# Designing a minibinder for thiamine diphosphokinase

The target is thiamine diphosphokinase from Bacillaceae.

Target sequence: MKPVIIAGGSPELSKAHLIRLVESYPGAEVIGVDRGAACAAACGIRMSRALGDFDSVTHMEKLQITQFAEIVEGHPPEKNRTDLELALDSAKGDPLIVTGAGGGRLDHTLSAVFLLEAAPEQTMIEEEHYSAQLLRPGTHKLYSRGHRYVSLIPLNHSAKEVTTTGLQYPLQREALFRSRSLSISNEWAGNGVAEVSFTEGLLIFIESDDAGYGQK

Starting binder sequence: SKEEEAEEVIESFLDIVFDYAKEVFNKYDKLSKEDIKKLIEEKKEGGKKAYEKHAKILKEIGSENLEKNLKKLKYHYDKFLSVLDELDKGLN

The predicted pose of the binder on its target:
Amino acid sequence: MKPVIIAGGSPELSKAHLIRLVESYPGAEVIGVDRGAACAAACGIRMSRALGDFDSVTHMEKLQITQFAEIVEGHPPEKNRTDLELALDSAKGDPLIVTGAGGGRLDHTLSAVFLLEAAPEQTMIEEEHYSAQLLRPGTHKLYSRGHRYVSLIPLNHSAKEVTTTGLQYPLQREALFRSRSLSISNEWAGNGVAEVSFTEGLLIFIESDDAGYGQK
Amino acid sequence: SKEEEAEEVIESFLDIVFDYAKEVFNKYDKLSKEDIKKLIEEKKEGGKKAYEKHAKILKEIGSENLEKNLKKLKYHYDKFLSVLDELDKGLN
């Protein structure tokens, strides 16, 4: 199944990041949401779909979206779902790569938590300075997205029997608690491959350019 | 397969008109009104030639979905022309 990139309407989404992300996934389908569609179109990036009400885009931006999106879907606001949620629910791809997902002032960690809890299992967040994915109990092989620092953050109270390889500070059958920082400041130890296994709980695997965001 | 060949023809056409539109958009605010109108007309003529060529190739392939494939090609061509026409109107 081919990758799908969903470009959300976050004001933090830059054209340069979106171009690099699309180049990282040759042949990926691109879906633009709200201002993310305008951003992609301004870059000349082909979209299969552009979703949103588009009330705030300029005439020039509308022409760009029209030209570069195969399908433009104008949706009135739904009471229970955002346009990003609609895109996630309808997208068929592996992986599903979300960028531009934040709502301005919302903490990146909190944004990742809310989005990943509700998203399909193959969903990853890839922003300019961090990436995130949700891990369920089991064994996971993880590959670097190019960020230096790694954090494992329990979504619930704790995660149990956490064992890692491929990280600078390995864990061996440890319990991780949301109120502690045991694994917040980690790094890739080698060639950008890690394995994470655990038996209970939910973990968010975050890598970031900044050691302090998940620690701050 | 013949259907895969038809898809490649449509994708090739899309690459052409997307590149043409991208050039017009990138230069829209950088060229004089006269020069951008000339560029728009040049790209419309190139798009027409590309459309006619790709439609002919689709007919030569003759896949089971020929009618659908020609409609898809025409949809993208008509949209390309419509966008360039709106850009041209915006210069008046």

All structures and binding effects described here are computed predictions, not measurements.

## The end of helix 3 and its partners

What happens when E86->F puts an aromatic ring near the end of binder helix 3?

Result: The mutant is predicted to bind far worse than the reference, meaning the best design so far, here the starting one. Binder E86 rests against target L63. A phenylalanine might seem a natural partner for leucine, but the mutant cannot be placed reliably on the target, so no new contacts explain the loss.

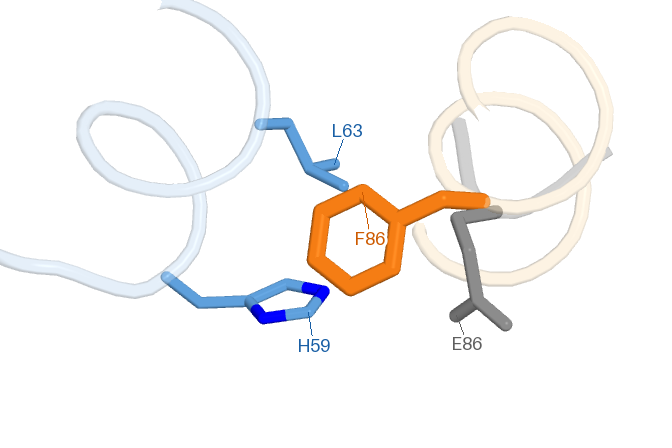
E86->F is overlaid on the reference pose near target H59 and L63, with the old side chain gray, the new one orange and target residues blue. Throughout, dashed lines are the polar contacts of just the one model drawn; only those that persist from model to model count as bonds in the text.

How does the binder fare with Y75->E and L87->I together, both in helix 3?

Result: The pair is expected to reduce affinity sharply and is dropped. In the reference, binder Y75 hydrogen-bonds to the backbone of target E70, and binder L87 lies against target M60 and L63. The mutant has no dependable pose. Charge repulsion from target E70 or a poor fit of the branched isoleucine could be responsible.

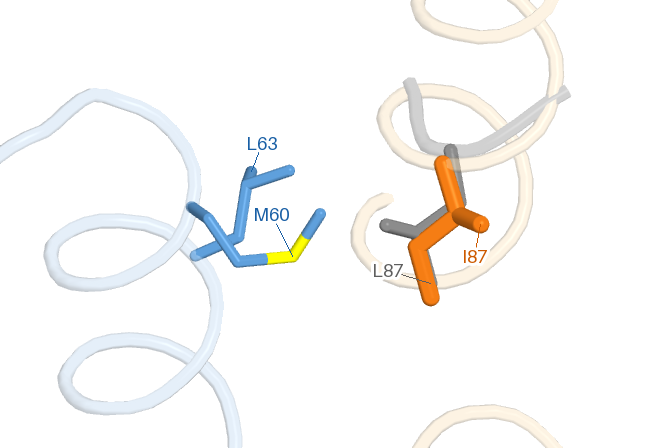
L87->I is overlaid on the reference pose beside target M60 and L63.

What follows from combining F18->Y in helix 1 with L87->E?

Result: This mutant is predicted to bind much more weakly, so the reference stands. Binder F18 originally touches target R46, Q67 and F68, but the mutant's placement is uncertain. A charged glutamate plausibly suits the nonpolar target M60 and L63 poorly, though its effect cannot be separated from the tyrosine's.

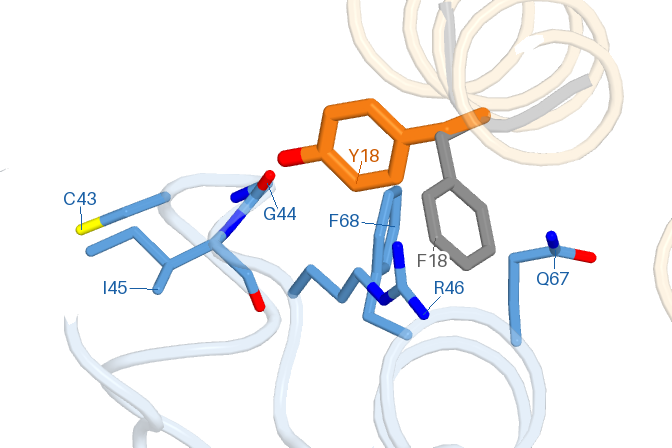
F18->Y is overlaid on the reference pose, with target residues including R46, Q67 and F68.

## Helix 1 and the supporting helix 2

What does enlarging a small helix 1 residue with A21->Y do?

Result: Much worse binding is predicted, and alanine stays. Binder A21 sits against target Q67, whereas the tyrosine mutant finds no convincing position on the target. A site that accommodates a methyl group may lack room for a ring.

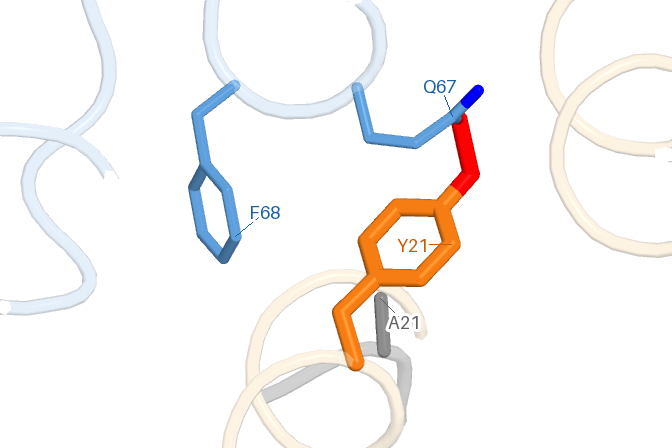
A21->Y is shown with target Q67 and F68.

Does A55->S, in binder helix 2, make a difference?

Result: The change is expected to enhance affinity, and this mutant becomes the reference. Neither alanine nor serine makes lasting contact with the target here, so the contacts do not explain the gain.

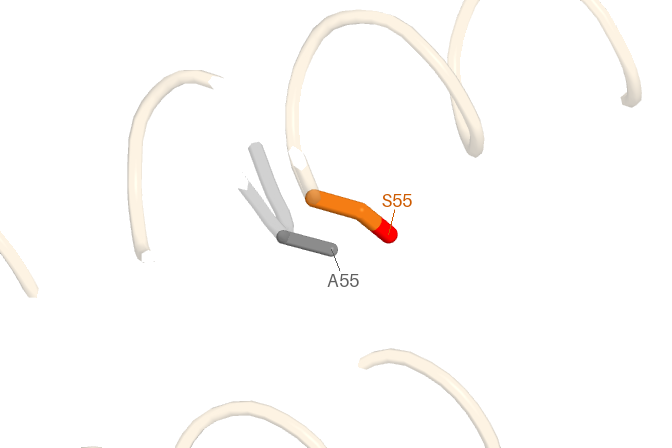
A55->S is shown with no target residue close enough to draw.

What if F18->N trades a helix 1 ring for a small amide?

Result: The mutant is predicted to bind more tightly, and N18 joins S55 in the reference. Before this change, binder F18 leans on target R46 and F68. Asparagine keeps the F68 contact and hydrogen-bonds to target Q67, while binder K72 gains a salt bridge with target E70. Amides can both donate and accept hydrogen bonds, so pairing asparagine with glutamine may account for part of the benefit.

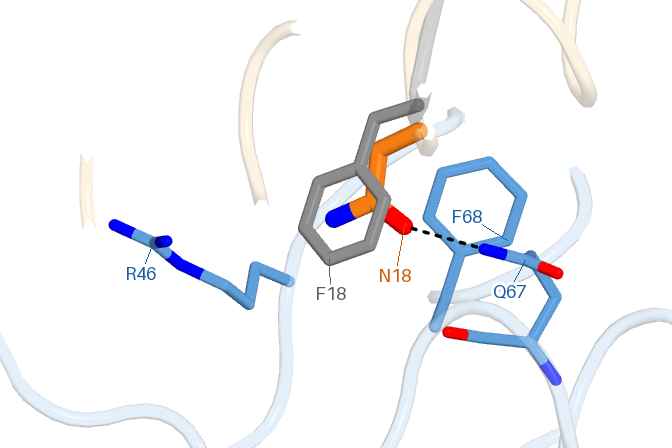
F18->N is shown with target R46, Q67 and F68.

## Around target Q67 and F68

How does adding a hydroxyl in helix 3 with F80->Y affect the binder?

Result: Predicted binding is about the same, and F80 stays. Either ring only grazes target Q67, and the hydroxyl finds no hydrogen-bond partner on the target.

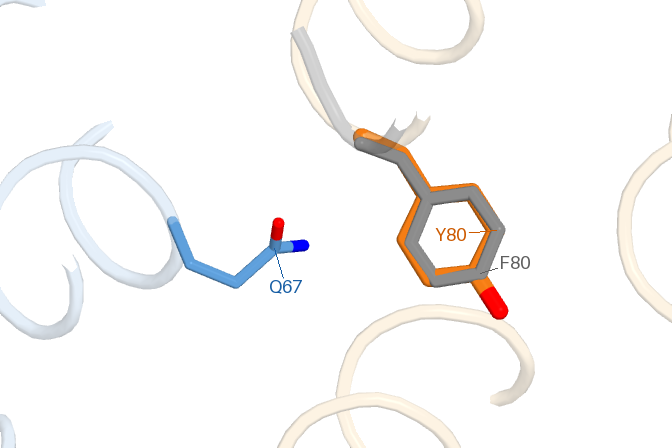
F80->Y is shown beside target Q67.

What comes of placing two phenylalanines in helix 1 with L14->F and K22->F?

Result: The mutant is predicted to bind better, and both changes enter the reference. Binder L14 scarcely reaches target R46, while F14 lies against target R46, F68 and E70. Binder K22 meets only target G44, while F22 also covers target A42, C43 and F68. The broad rings probably fit this surface more fully, but neither change is tested alone.

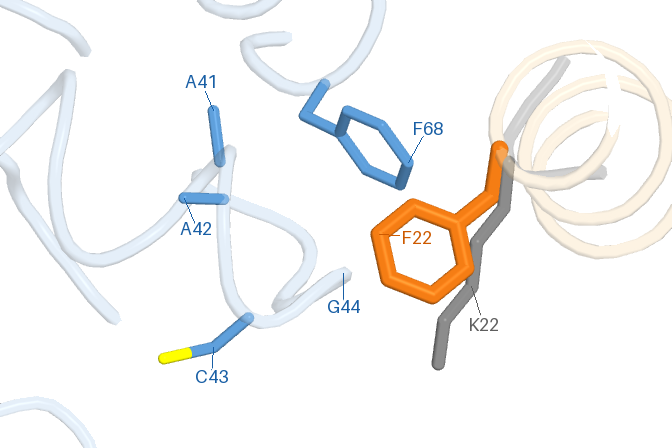
K22->F is shown with target A41, A42, C43, G44 and F68.

With those rings in place, what does F80->Y do?

Result: Affinity is again expected to stay level, so the reference keeps F80. Both side chains still make only glancing contact with target Q67, suggesting that this position is peripheral.

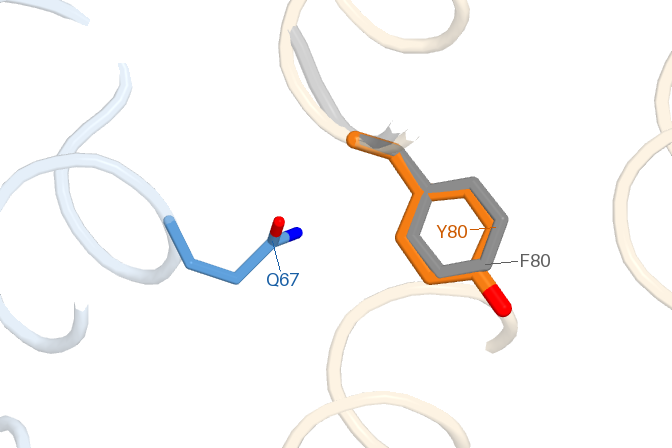
F80->Y is shown next to target Q67.

What is the effect of a larger ring, F14->W, together with a shorter side chain, L87->V?

Result: The mutant is predicted to bind about as well as the reference and is not adopted. Binder W14 retains target R46 and E70, exchanges target F68 for A69, and hydrogen-bonds to the backbone of target Q67. Binder V87 reaches target M60 but no longer L63, and binder K79 loses its contact with target Q67. Gains and losses may cancel, or each may matter little.

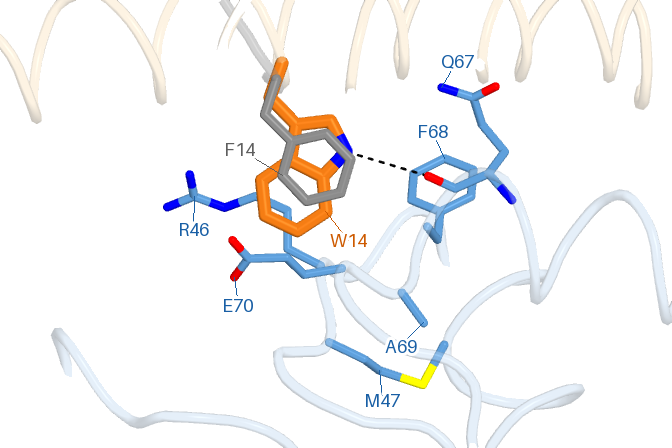
F14->W is shown with target R46, M47, Q67, F68, A69 and E70.

How does the binder respond to the smaller, more polar ring of F22->H?

Result: No clear shift in affinity is predicted, and F22 remains. Histidine holds on to target G44 and F68 but gives up A42 and C43. Binder F25 also loses target F68, and binder V83 loses target T66. The thinner packing does not explain the level outcome, and those contacts may be dispensable.

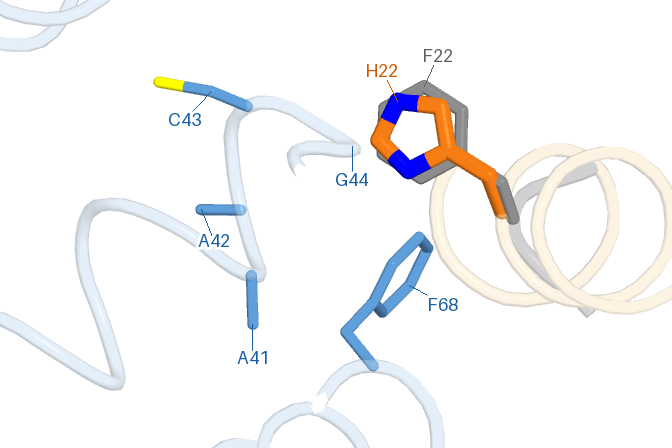
F22->H is shown with target A41, A42, C43, G44 and F68.

What happens when V83->T swaps a methyl group for a hydroxyl in helix 3?

Result: Predicted binding holds steady, and the reference keeps valine. Binder V83 touches target T66 and Q67, whereas threonine touches only Q67 and hydrogen-bonds to it. The new bond may just repay the lost packing and the cost of taking a hydroxyl out of water.

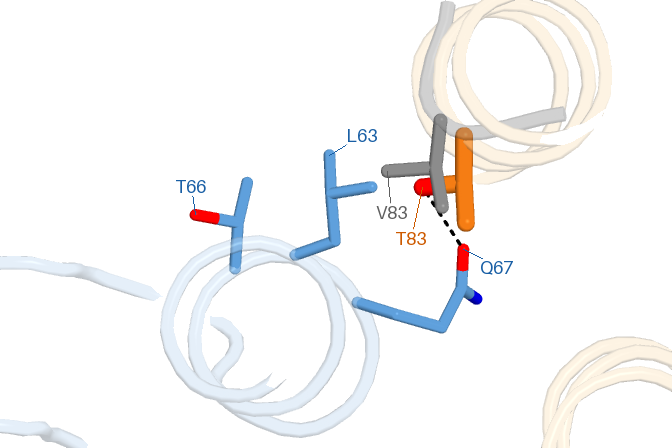
V83->T is shown with target L63, T66 and Q67.

## The target loop at E70

Does removing a hydroxyl with Y75->F matter?

Result: The change is expected to leave affinity much as it is and is not kept. Binder Y75 hydrogen-bonds to the backbone of target E70, while phenylalanine merely brushes that residue. The bond therefore seems to contribute little, and its loss alone is unlikely to explain the earlier outcome of Y75->E with L87->I.

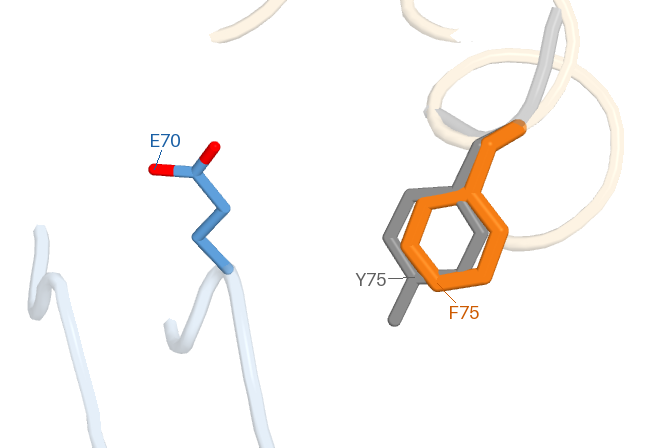
Y75->F is shown beside target E70.

What do the added polar groups of F14->Y and F80->N bring?

Result: The mutant is predicted to bind comparably, so neither change is carried forward. Binder Y14 stays against target R46 and E70, and replaces packing against target F68 with hydrogen bonds to the backbone of target Q67, F68 and E70. Binder N80 turns a faint contact with target Q67 into a hydrogen bond. These groups can also bond to water in the unbound proteins, which may be why there is no net gain.

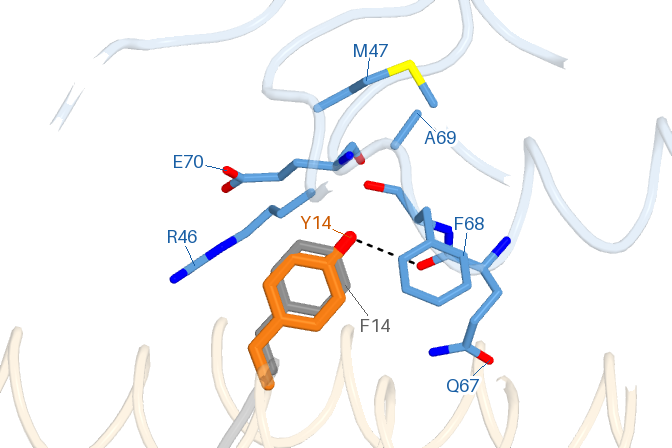
F14->Y is shown with target R46, M47, Q67, F68, A69 and E70.

## The target helix at M60 and the loop at R46

How does the flexible side chain introduced by L87->M compare with leucine?

Result: Predicted affinity is essentially unchanged, and L87 stays. Leucine contacts target M60 and L63, and methionine only M60. Along with the valine mutant, this suggests that binder position 87 can do without target L63.

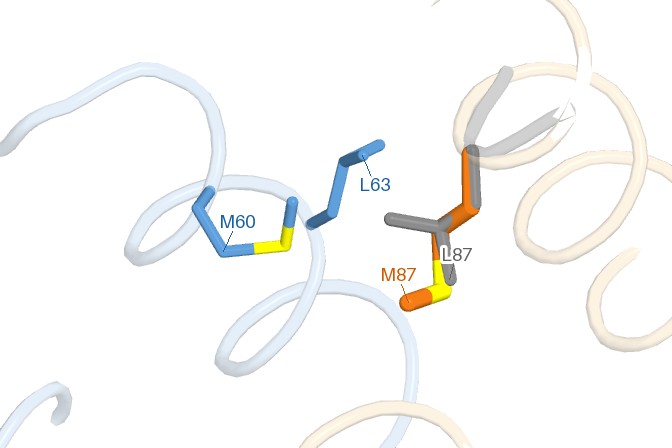
L87->M is shown with target M60 and L63.

What does A21->Y do now that binder helix 1 carries F14, N18 and F22?

Result: The mutant is again predicted to bind far more weakly, and A21 is retained. This time the tyrosine can be placed, touching target Q64 and F68 as well as the Q67 that alanine meets. However, binder F14 loses target E70, binder F22 loses target C43, and binder F25 loses target Q64. The bulky ring appears to make its contacts at its neighbours' expense.

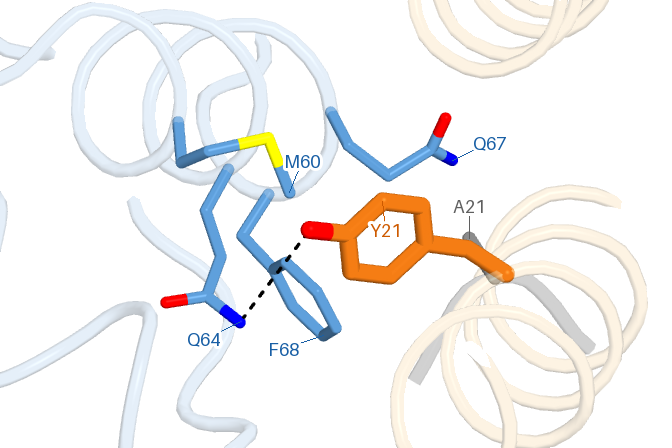
A21->Y is shown with target M60, Q64, Q67 and F68.

What if D15->N removes a negative charge from helix 1?

Result: The mutant is expected to bind about equally well, and the reference is unchanged. Binder D15 forms a salt bridge with target R46, which asparagine hardly contacts. Binder E11 also pairs with that arginine in the reference, perhaps making the D15 bridge redundant.

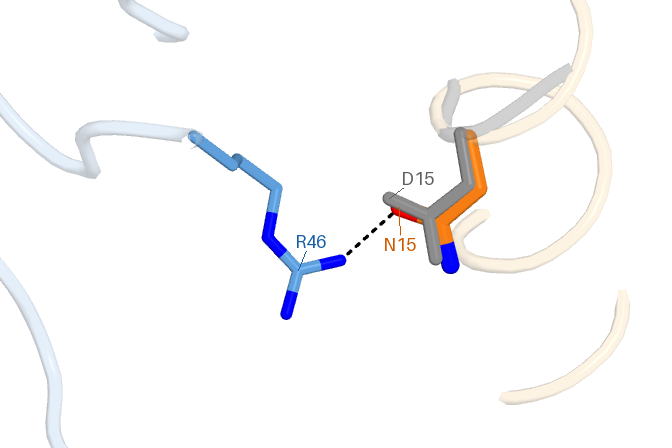
D15->N is shown beside target R46.

## The whole interface

The best design carries L14->F, F18->N, K22->F and A55->S. It is predicted to bind far better than the starting design, and its interface is modelled with confidence.

Final binder sequence: SKEEEAEEVIESFFDIVNDYAFEVFNKYDKLSKEDIKKLIEEKKEGGKKAYEKHSKILKEIGSENLEKNLKKLKYHYDKFLSVLDELDKGLN

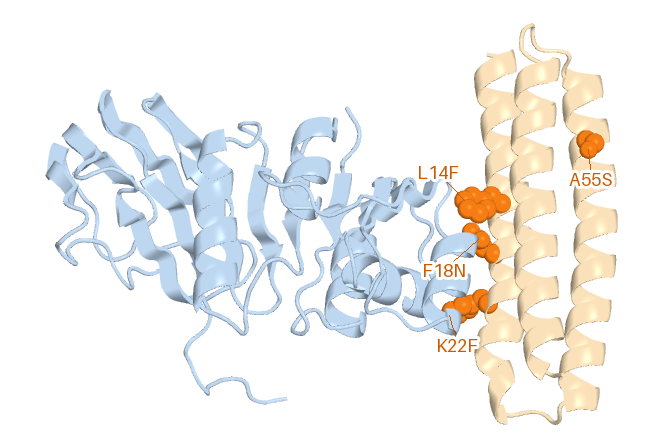
The final complex is shown with the target pale blue, the binder pale orange and the side chains that differ from the start as orange spheres.

The predictions favor a binder whose helices 1 and 3 cover the target helix from M60 to F68 and reach the loops at R46 and E70. In helix 1, they favor a small residue at 21 and an amide at 18, both facing target Q67. Rings at 14 and 22, flanking target F68, are favored as a pair. Phenylalanine serves at both, with histidine tolerated at 22, and tryptophan or tyrosine tolerated at 14 in double mutants. Serine is favored at binder position 55 for reasons the contacts do not reveal.

Binder F25, Y28 and L87 provide a largely nonpolar surface for target M60. Binder E11 pairs with target R46, H76 touches target E70, and K79 bonds to the backbone of target T66 and A69. Of these binder residues, only L87 is tested, and it accepts methionine.

The predictions argue against tyrosine at binder position 21 and phenylalanine at 86, and against the combinations Y75->E with L87->I and F18->Y with L87->E. Extra hydrogen bonds from binder positions 14, 80 and 83 bring no clear predicted gain, so a new contact is best weighed against what it displaces.